Side-chain variants of a minibinder against SMT3

The target is the ubiquitin-like protein SMT3: MSDSEVNQEAKPEVKPEVKPETHINLKVSDGSSEIFFKIKKTTPLRRLMEAFAKRQGKEMDSLRFLYDGIRIQADQTPEDLDMEDNDIIEAHREQIGGATY

The starting minibinder, of 82 residues, is: SFLRKILRRYRRSPMEFFYEGDHFRMIRILRRRYSDRELIEILEMMVEYAERRPVIFVGYESDEDLEAAILDFIREALRARQ

Modelled complex:
Amino acid sequence: MSDSEVNQEAKPEVKPEVKPETHINLKVSDGSSEIFFKIKKTTPLRRLMEAFAKRQGKEMDSLRFLYDGIRIQADQTPEDLDMEDNDIIEAHREQIGGATY
Amino acid sequence: SFLRKILRRYRRSPMEFFYEGDHFRMIRILRRRYSDRELIEILEMMVEYAERRPVIFVGYESDEDLEAAILDFIREALRARQ
């Protein structure tokens, strides 16, 4: 079984999607701060949401995360949402009973 | 040794760009590829880059996947330095 993957790529250059398509960079911004995440396209975004919330000293349930204006579900993956490298996720405070007066 | 001294210095940096609690895993992986001298230079560059753009590696269960992500980050940092 021979792997001639290095020199035989017929196209003038390996297309960008041949680069690490197994992972992407995502920026999460809450308006005050930005954090970049490296994540596999198959990893549930819950991991990213939990990590961001922890960094902010908040519960994950206190934040909502939007991609292209649509709320992200924790079980969705970057692949499910067809995310591309360097895409942006917006983090917002969740409205919970008006407790944050 | 020099690497231990570098590691002590870098432990004072925000560790979130290495996925919480995983900086030893990252060092172990990179030692397979780089001498200790090379590692010092690489770590310094990575920390410098991460100070400007904080990064967290998330969800890397296999060492192979994490290694690939770390190498990609190193390439990013090198490009940003130009």

All structures, and all judgments of whether a mutation helps, harms or preserves binding, are computed rather than measured.

The first mutant changes Glu61 to Asp in a binder loop, and predicted binding is essentially unchanged. The shorter acid still forms a salt bridge with target Arg47, so either length appears to serve. Binder Glu16 stops packing against target Arg55, at no evident cost. The starting design remains the parent, the best design so far, from which each mutant is made and against which it is compared.

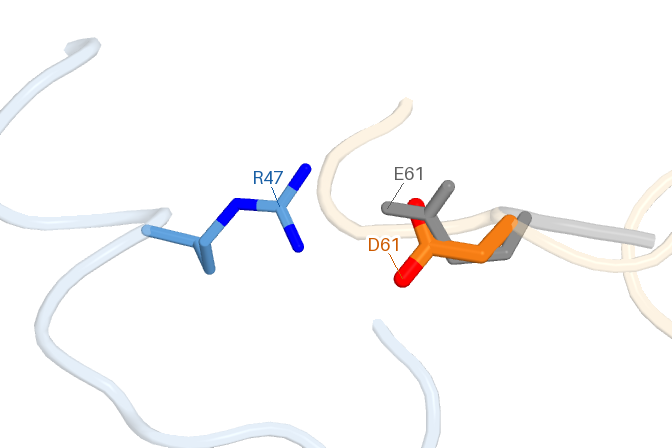
Glu61 to Asp beside target Arg47, with the old side chain in gray, the new one in orange and the target in blue. These views use one predicted model apiece and draw its polar contacts as dashes; the text goes by what most predictions agree on, which may be fewer bonds.

Ala68 to Thr, in the binder's third helix, is expected to leave affinity about the same. Both side chains only graze target His23, and the added hydroxyl and methyl groups find no new partner. The mutation is not kept.

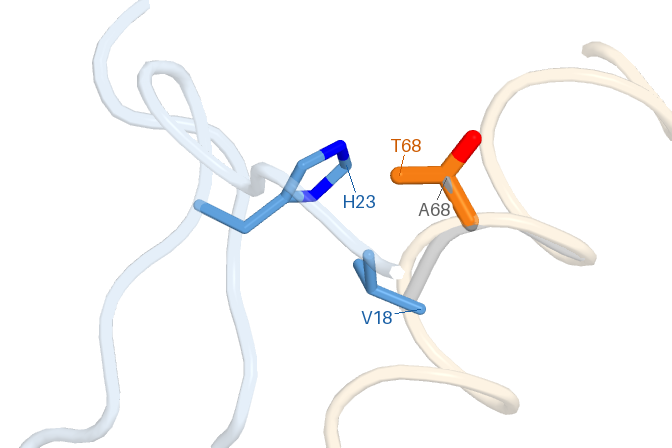
Ala68 to Thr near target Val18 and His23, with the old binder laid onto the new pose.

Glu16 to Leu in the first strand, together with Ala69 to Glu in the third helix, makes predicted binding much weaker. Leucine gives up the packing and salt bridge with target Arg55. Glu69 gains a salt bridge with target Lys38, but the binder shifts, and its Tyr60 loses hold of target Ile39 and Lys40. This mutant alone cannot divide the blame between the two mutations.

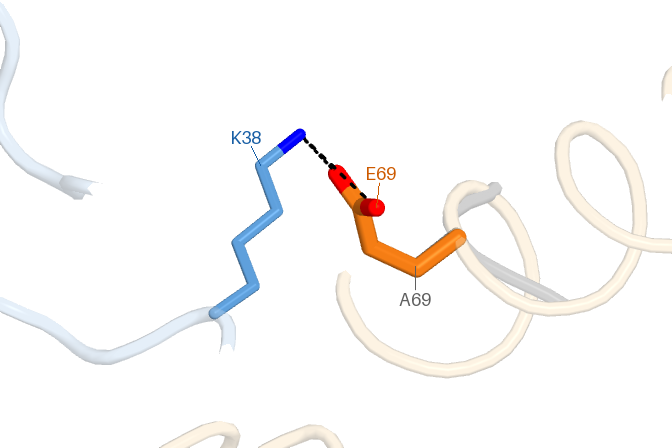
Ala69 to Glu beside target Lys38, with the old binder laid onto the new pose.

Gly59 to Leu, in the loop after the second strand, is expected to reduce affinity greatly. Glycine scarcely reaches target Thr43 and Arg47, whereas leucine lies against target Phe37, Ile39, Arg47 and Leu48 and makes a backbone hydrogen bond with Lys38. The binder moves, however: the backbone bond to target Phe36 passes from binder Pro54 to Phe57, and binder Glu16 and Arg53 lose their packing. The bulky side chain seems to fit only by pushing the paired strands out of register.

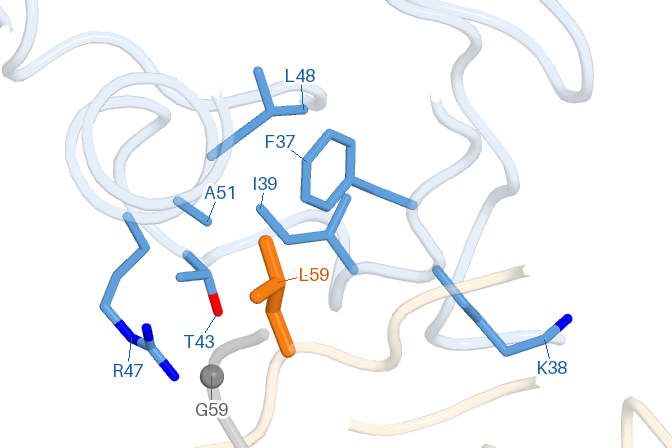
Gly59 to Leu among target Phe37, Ile39, Thr43, Arg47 and Leu48.

With Phe57 to Glu, in the second strand, predicted binding is much weaker. The parent's ring rests against target Lys38, while the mutant cannot be placed reliably on the target. An acid might seem a natural partner for lysine, but lysine also has a long hydrocarbon stem, which a broad nonpolar face probably suits better here.

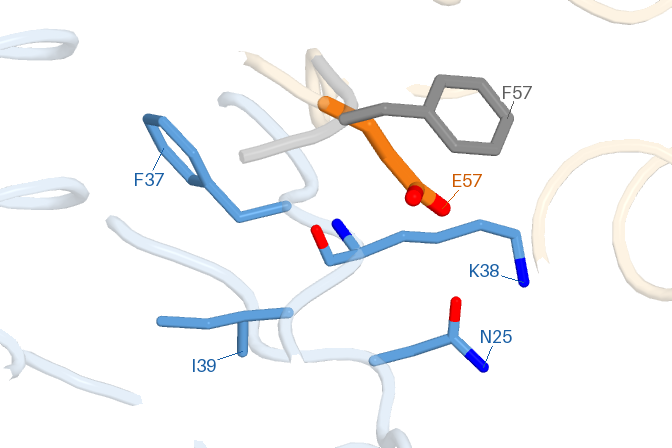
Phe57 to Glu near target Asn25, Phe37, Lys38 and Ile39, with the mutant laid onto the parent's pose.

Changing Asp72 to Trp in the third helix is expected to reduce affinity sharply. The aspartate forms a salt bridge with target Lys38, and with tryptophan no dependable model of the complex emerges. Loss of the charge, the bulk of the indole ring, or both may be responsible.

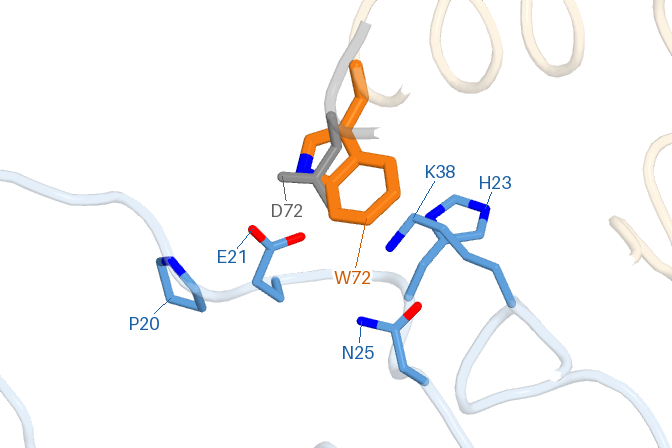
Asp72 to Trp near target Pro20, Glu21, His23, Asn25 and Lys38.

A mutant combining Tyr19 to Phe in a loop with Phe73 to Asp in the third helix has weaker predicted binding. Position 19 loses a marginal contact with target Arg47. Asp73 still touches target Lys38, as the phenylalanine does, and adds a salt bridge to it. That ion pair may be poor compensation for an aromatic ring, though neither mutation is tested alone.

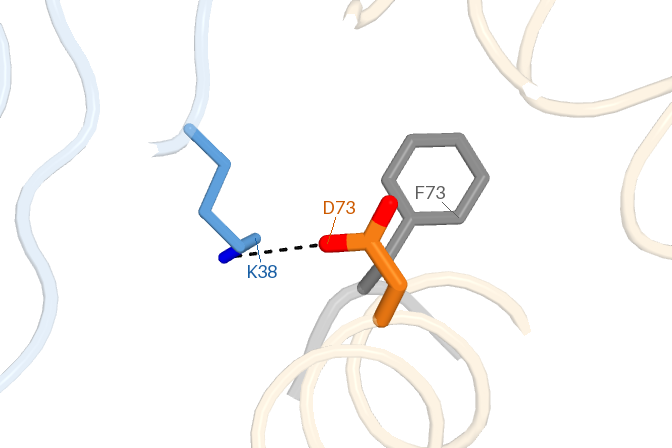
Phe73 to Asp beside target Lys38.

Phe57 to Gln, in the second strand, leaves predicted binding far weaker. The ring that covers target Lys38 is gone, and the binder's position becomes uncertain. Because glutamine is neutral, negative charge is unlikely to be the whole explanation for the glutamate result; the two mutants share the loss of a large hydrophobic group.

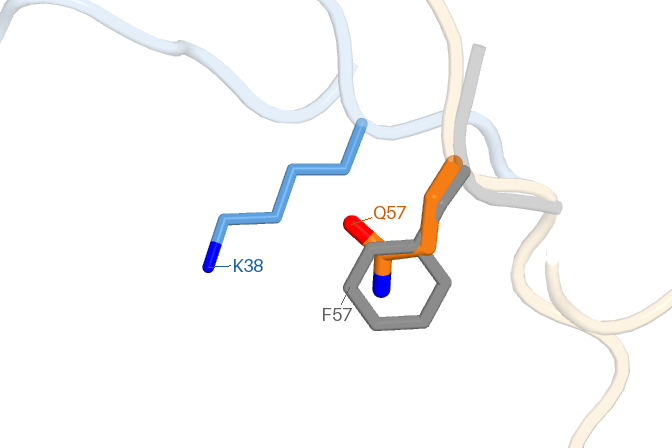
Phe57 to Gln beside target Lys38.

On its own, Ala69 to Glu in the third helix is expected to reduce affinity. Alanine lightly brushes target His23 and Lys38, while glutamate packs and pairs with Lys38. In exchange, binder Tyr60 loses its packing and hydrogen bond with target Ile39, and binder Glu16 its packing with target Arg55. The new bridge apparently disturbs more than it adds. The penalty is smaller than when Glu16 to Leu accompanies it, which suggests that the leucine carries a cost of its own.

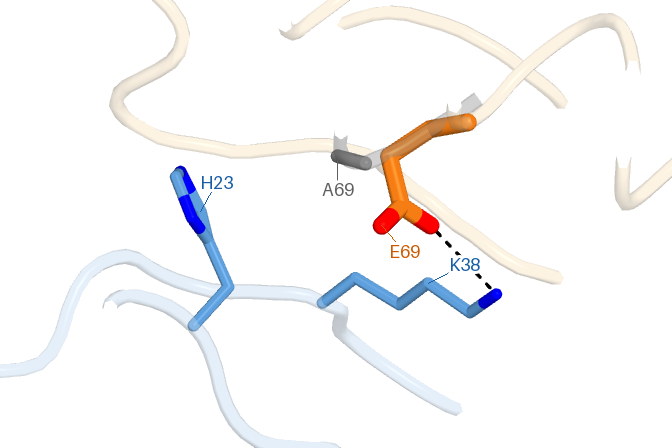
Ala69 to Glu near target His23 and Lys38.

For Val58 to Gln, in the second strand, the prediction is much weaker binding. Valine sits against target Phe37 and Arg47. Glutamine keeps these contacts, reaches target Ile39 and adds hydrogen bonds to the target backbone at Lys40, Arg47 and Leu48. Meanwhile binder Glu61 loses its salt bridge with target Arg47, and the hydrogen bond from binder Tyr60 moves from target Ile39 to Lys38. Stripping water from an amide in this largely nonpolar site plausibly costs more than the new bonds return.

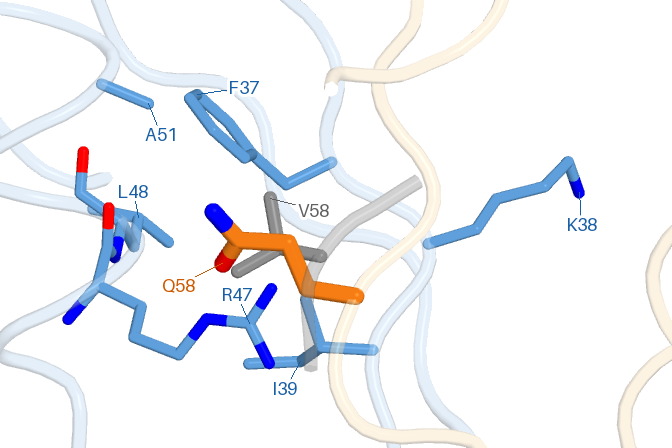
Val58 to Gln among target Phe37, Lys38, Ile39, Arg47, Leu48 and Ala51.

Pro54 to Leu, in the loop leading into the second strand, has little effect on predicted binding. The backbone hydrogen bond with target Phe36 survives. Leucine adds contacts with target Ile35 and Arg55, while binder Val55 slips away from target Phe36, so gain and loss may cancel. The parent keeps its proline.

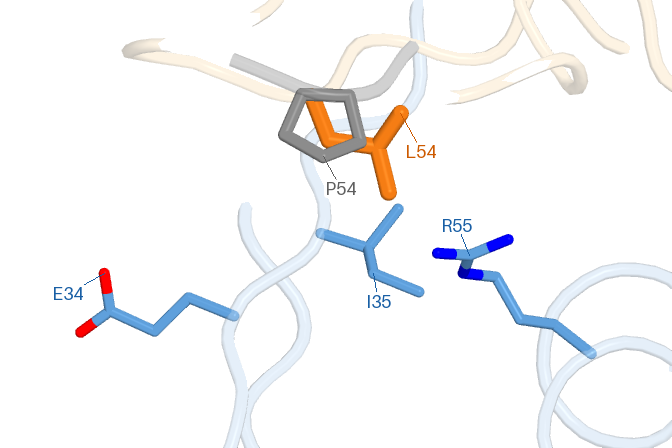
Pro54 to Leu near target Glu34, Ile35 and Arg55.

Glu16 to Asn and Val58 to Arg, one in each strand, are together expected to reduce affinity greatly. No trustworthy bound arrangement is found, so any explanation rests on the parent. Asparagine cannot form the salt bridge with target Arg55, and arginine would bring a long, positive side chain to the spot where valine meets target Phe37 and Arg47. Either could be damaging.

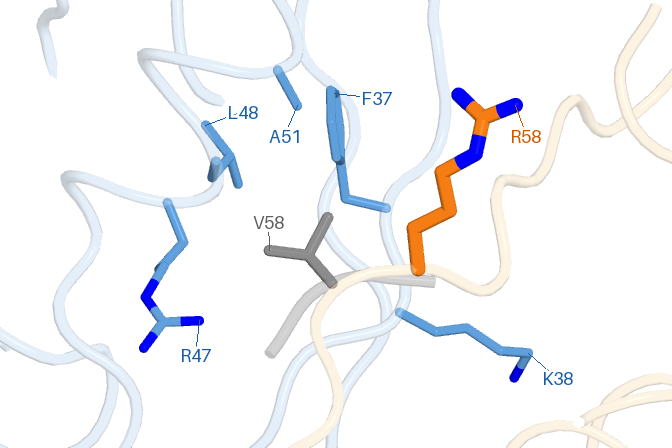
Val58 to Arg near target Phe37, Arg47 and Leu48, with the mutant laid onto the parent's pose.

When Glu16 to Ser in the first strand accompanies Phe73 to Ile in the third helix, predicted binding is much weaker. The short, neutral serine hardly reaches target Arg55, whereas isoleucine preserves the contact with target Lys38. The lost salt bridge at position 16 is the more visible cause, but a cost from removing the ring at 73 cannot be excluded.

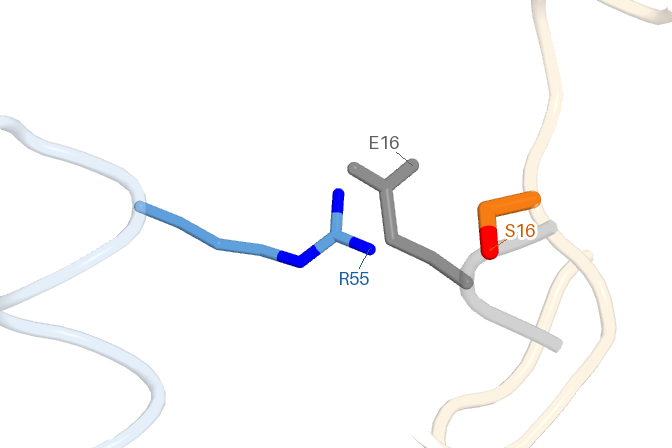
Glu16 to Ser beside target Arg55, with the old binder laid onto the new pose.

Phe57 to Asn, in the second strand, brings a large drop in expected affinity. A small amide replaces the ring lying on target Lys38, and the complex can no longer be modelled with confidence. As with glutamate and glutamine, the likely deficit is nonpolar surface, which may support the binder's own fold as well as the interface.

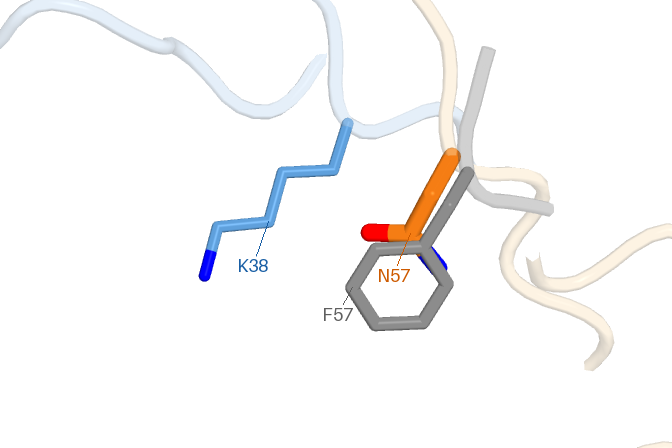
Phe57 to Asn beside target Lys38.

With Tyr60 to Phe, in the loop after the second strand, predicted binding is stronger. The ring still nestles among target His23, Lys38, Ile39 and Lys40, although the hydrogen bond to the Ile39 backbone disappears. Binder Ala69 now settles against target His23. The ring thus appears to be the useful part, and removing its hydroxyl may allow a closer fit. This mutant becomes the parent.

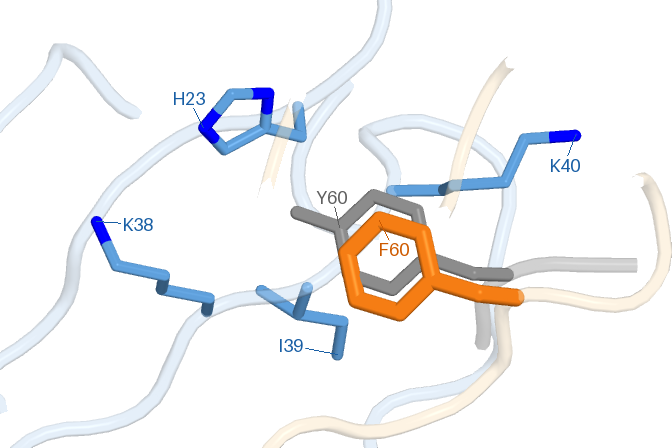
Tyr60 to Phe among target His23, Lys38, Ile39 and Lys40, with the old binder laid onto the new pose.

Phe18 to Glu, in the loop after the first strand, is expected to enhance affinity. The phenylalanine has no consistent contact with the target, but glutamate lies along target Arg47 and forms a salt bridge with it. Unlike the acid at position 69, this one gains a partner without displacing other contacts, which probably explains the benefit. The mutation is carried forward alongside Phe60.

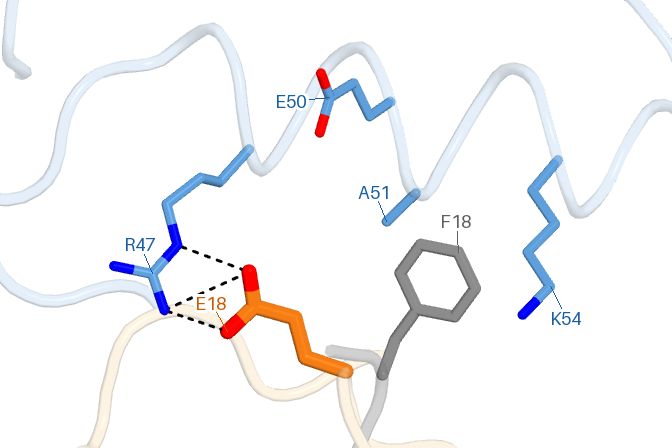
Phe18 to Glu near target Arg47, Glu50, Ala51 and Lys54.

Two loop mutations, Tyr10 to Leu and Tyr19 to Lys, together give stronger predicted binding. The contacts do not explain this. Position 10 has no lasting contact with the target in either form, and Lys19 replaces a glancing contact with target Arg47 by a nearby like charge, which would ordinarily repel. Both pass into the new parent, with neither credited separately.

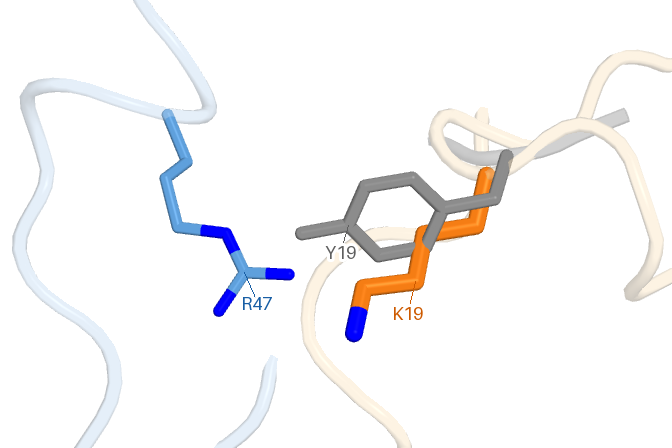
Tyr19 to Lys beside target Arg47, with the old binder laid onto the new pose.

Ile56 to Pro with Phe57 to Arg, adjacent in the second strand, makes predicted binding far weaker. In the parent, Ile56 fits against target Ile35, Phe37 and Ala51, and its backbone bonds to target Phe36 and Lys38. Proline lacks the amide hydrogen needed for full strand pairing, and arginine would put a positive charge where the ring meets target Lys38. The mutant has no reliable placement, and either mutation could account for that.

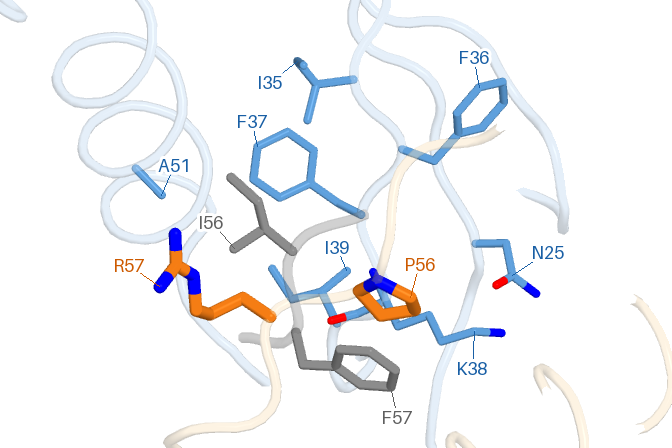
Ile56 to Pro and Phe57 to Arg near target Ile35, Phe36, Phe37, Lys38 and Ala51, with the mutant laid onto the parent's pose.

Arg75 to Trp and Leu78 to Val, both in the third helix, leave expected affinity about where it is. Neither position engages the target steadily before or after, consistent with their lying outside the interface. The parent is retained.

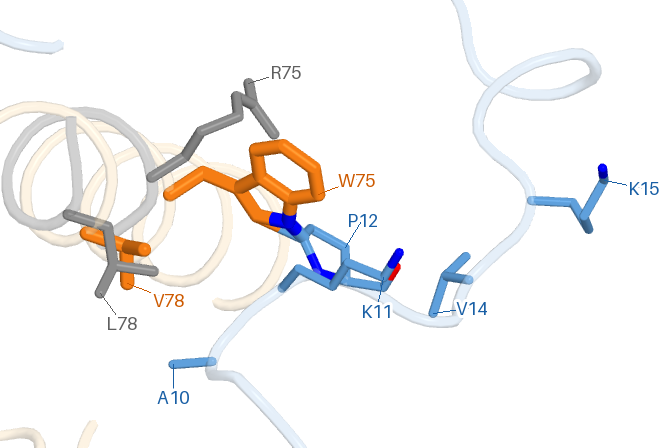
Arg75 to Trp and Leu78 to Val, shown with target Ala10, Lys11, Pro12, Val14 and Lys15.

The best design of the series therefore carries Tyr10 to Leu, Phe18 to Glu, Tyr19 to Lys and Tyr60 to Phe. Its predicted binding is much stronger than that of the starting design, and its interface is modelled with confidence. Its sequence is: SFLRKILRRLRRSPMEFEKEGDHFRMIRILRRRYSDRELIEILEMMVEYAERRPVIFVGFESDEDLEAAILDFIREALRARQ

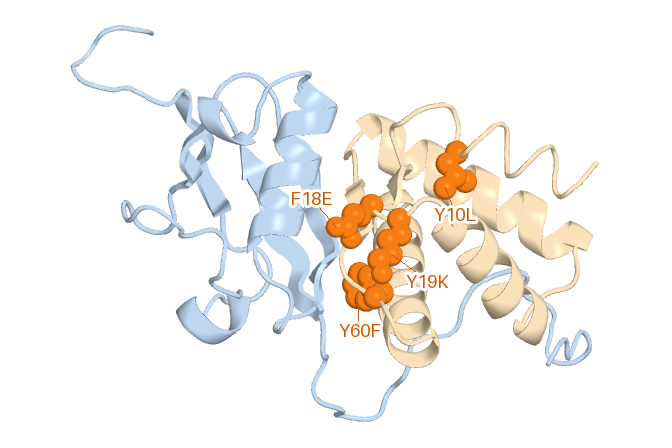
The whole final complex, with the target in pale blue, the binder in pale orange and the side chains that differ from the start as orange spheres.

Against SMT3, the predictions favor a binder strand that pairs with the target backbone at Phe36 and Lys38, through binder positions 54, 56 and 58, and presents nonpolar side chains. Binder Ile56 and Val58 cover the patch formed by target Ile35, Phe37, Ile39 and Ala51, and binder Phe57 lies on target Lys38, as does Phe73 from the helix. At binder position 60, phenylalanine is preferred to tyrosine, while 59 and 69 seem best left small.

Around this center, the favored design meets the target's basic residues with acids: binder Glu16 for Arg55, Glu18 and Glu61 for Arg47, Asp65 for Lys40, and Asp72 and Glu76 for Lys38. Aspartate also serves at 61, and the roles of 65 and 76 rest on modelled contacts alone. The predictions argue against polar residues at 57 or 58, bulk at 59, tryptophan at 72 and, on the evidence of double mutants, proline at 56 or loss of the acid at 16. They also discourage adding a salt bridge or hydrogen bond at the expense of contacts already in place.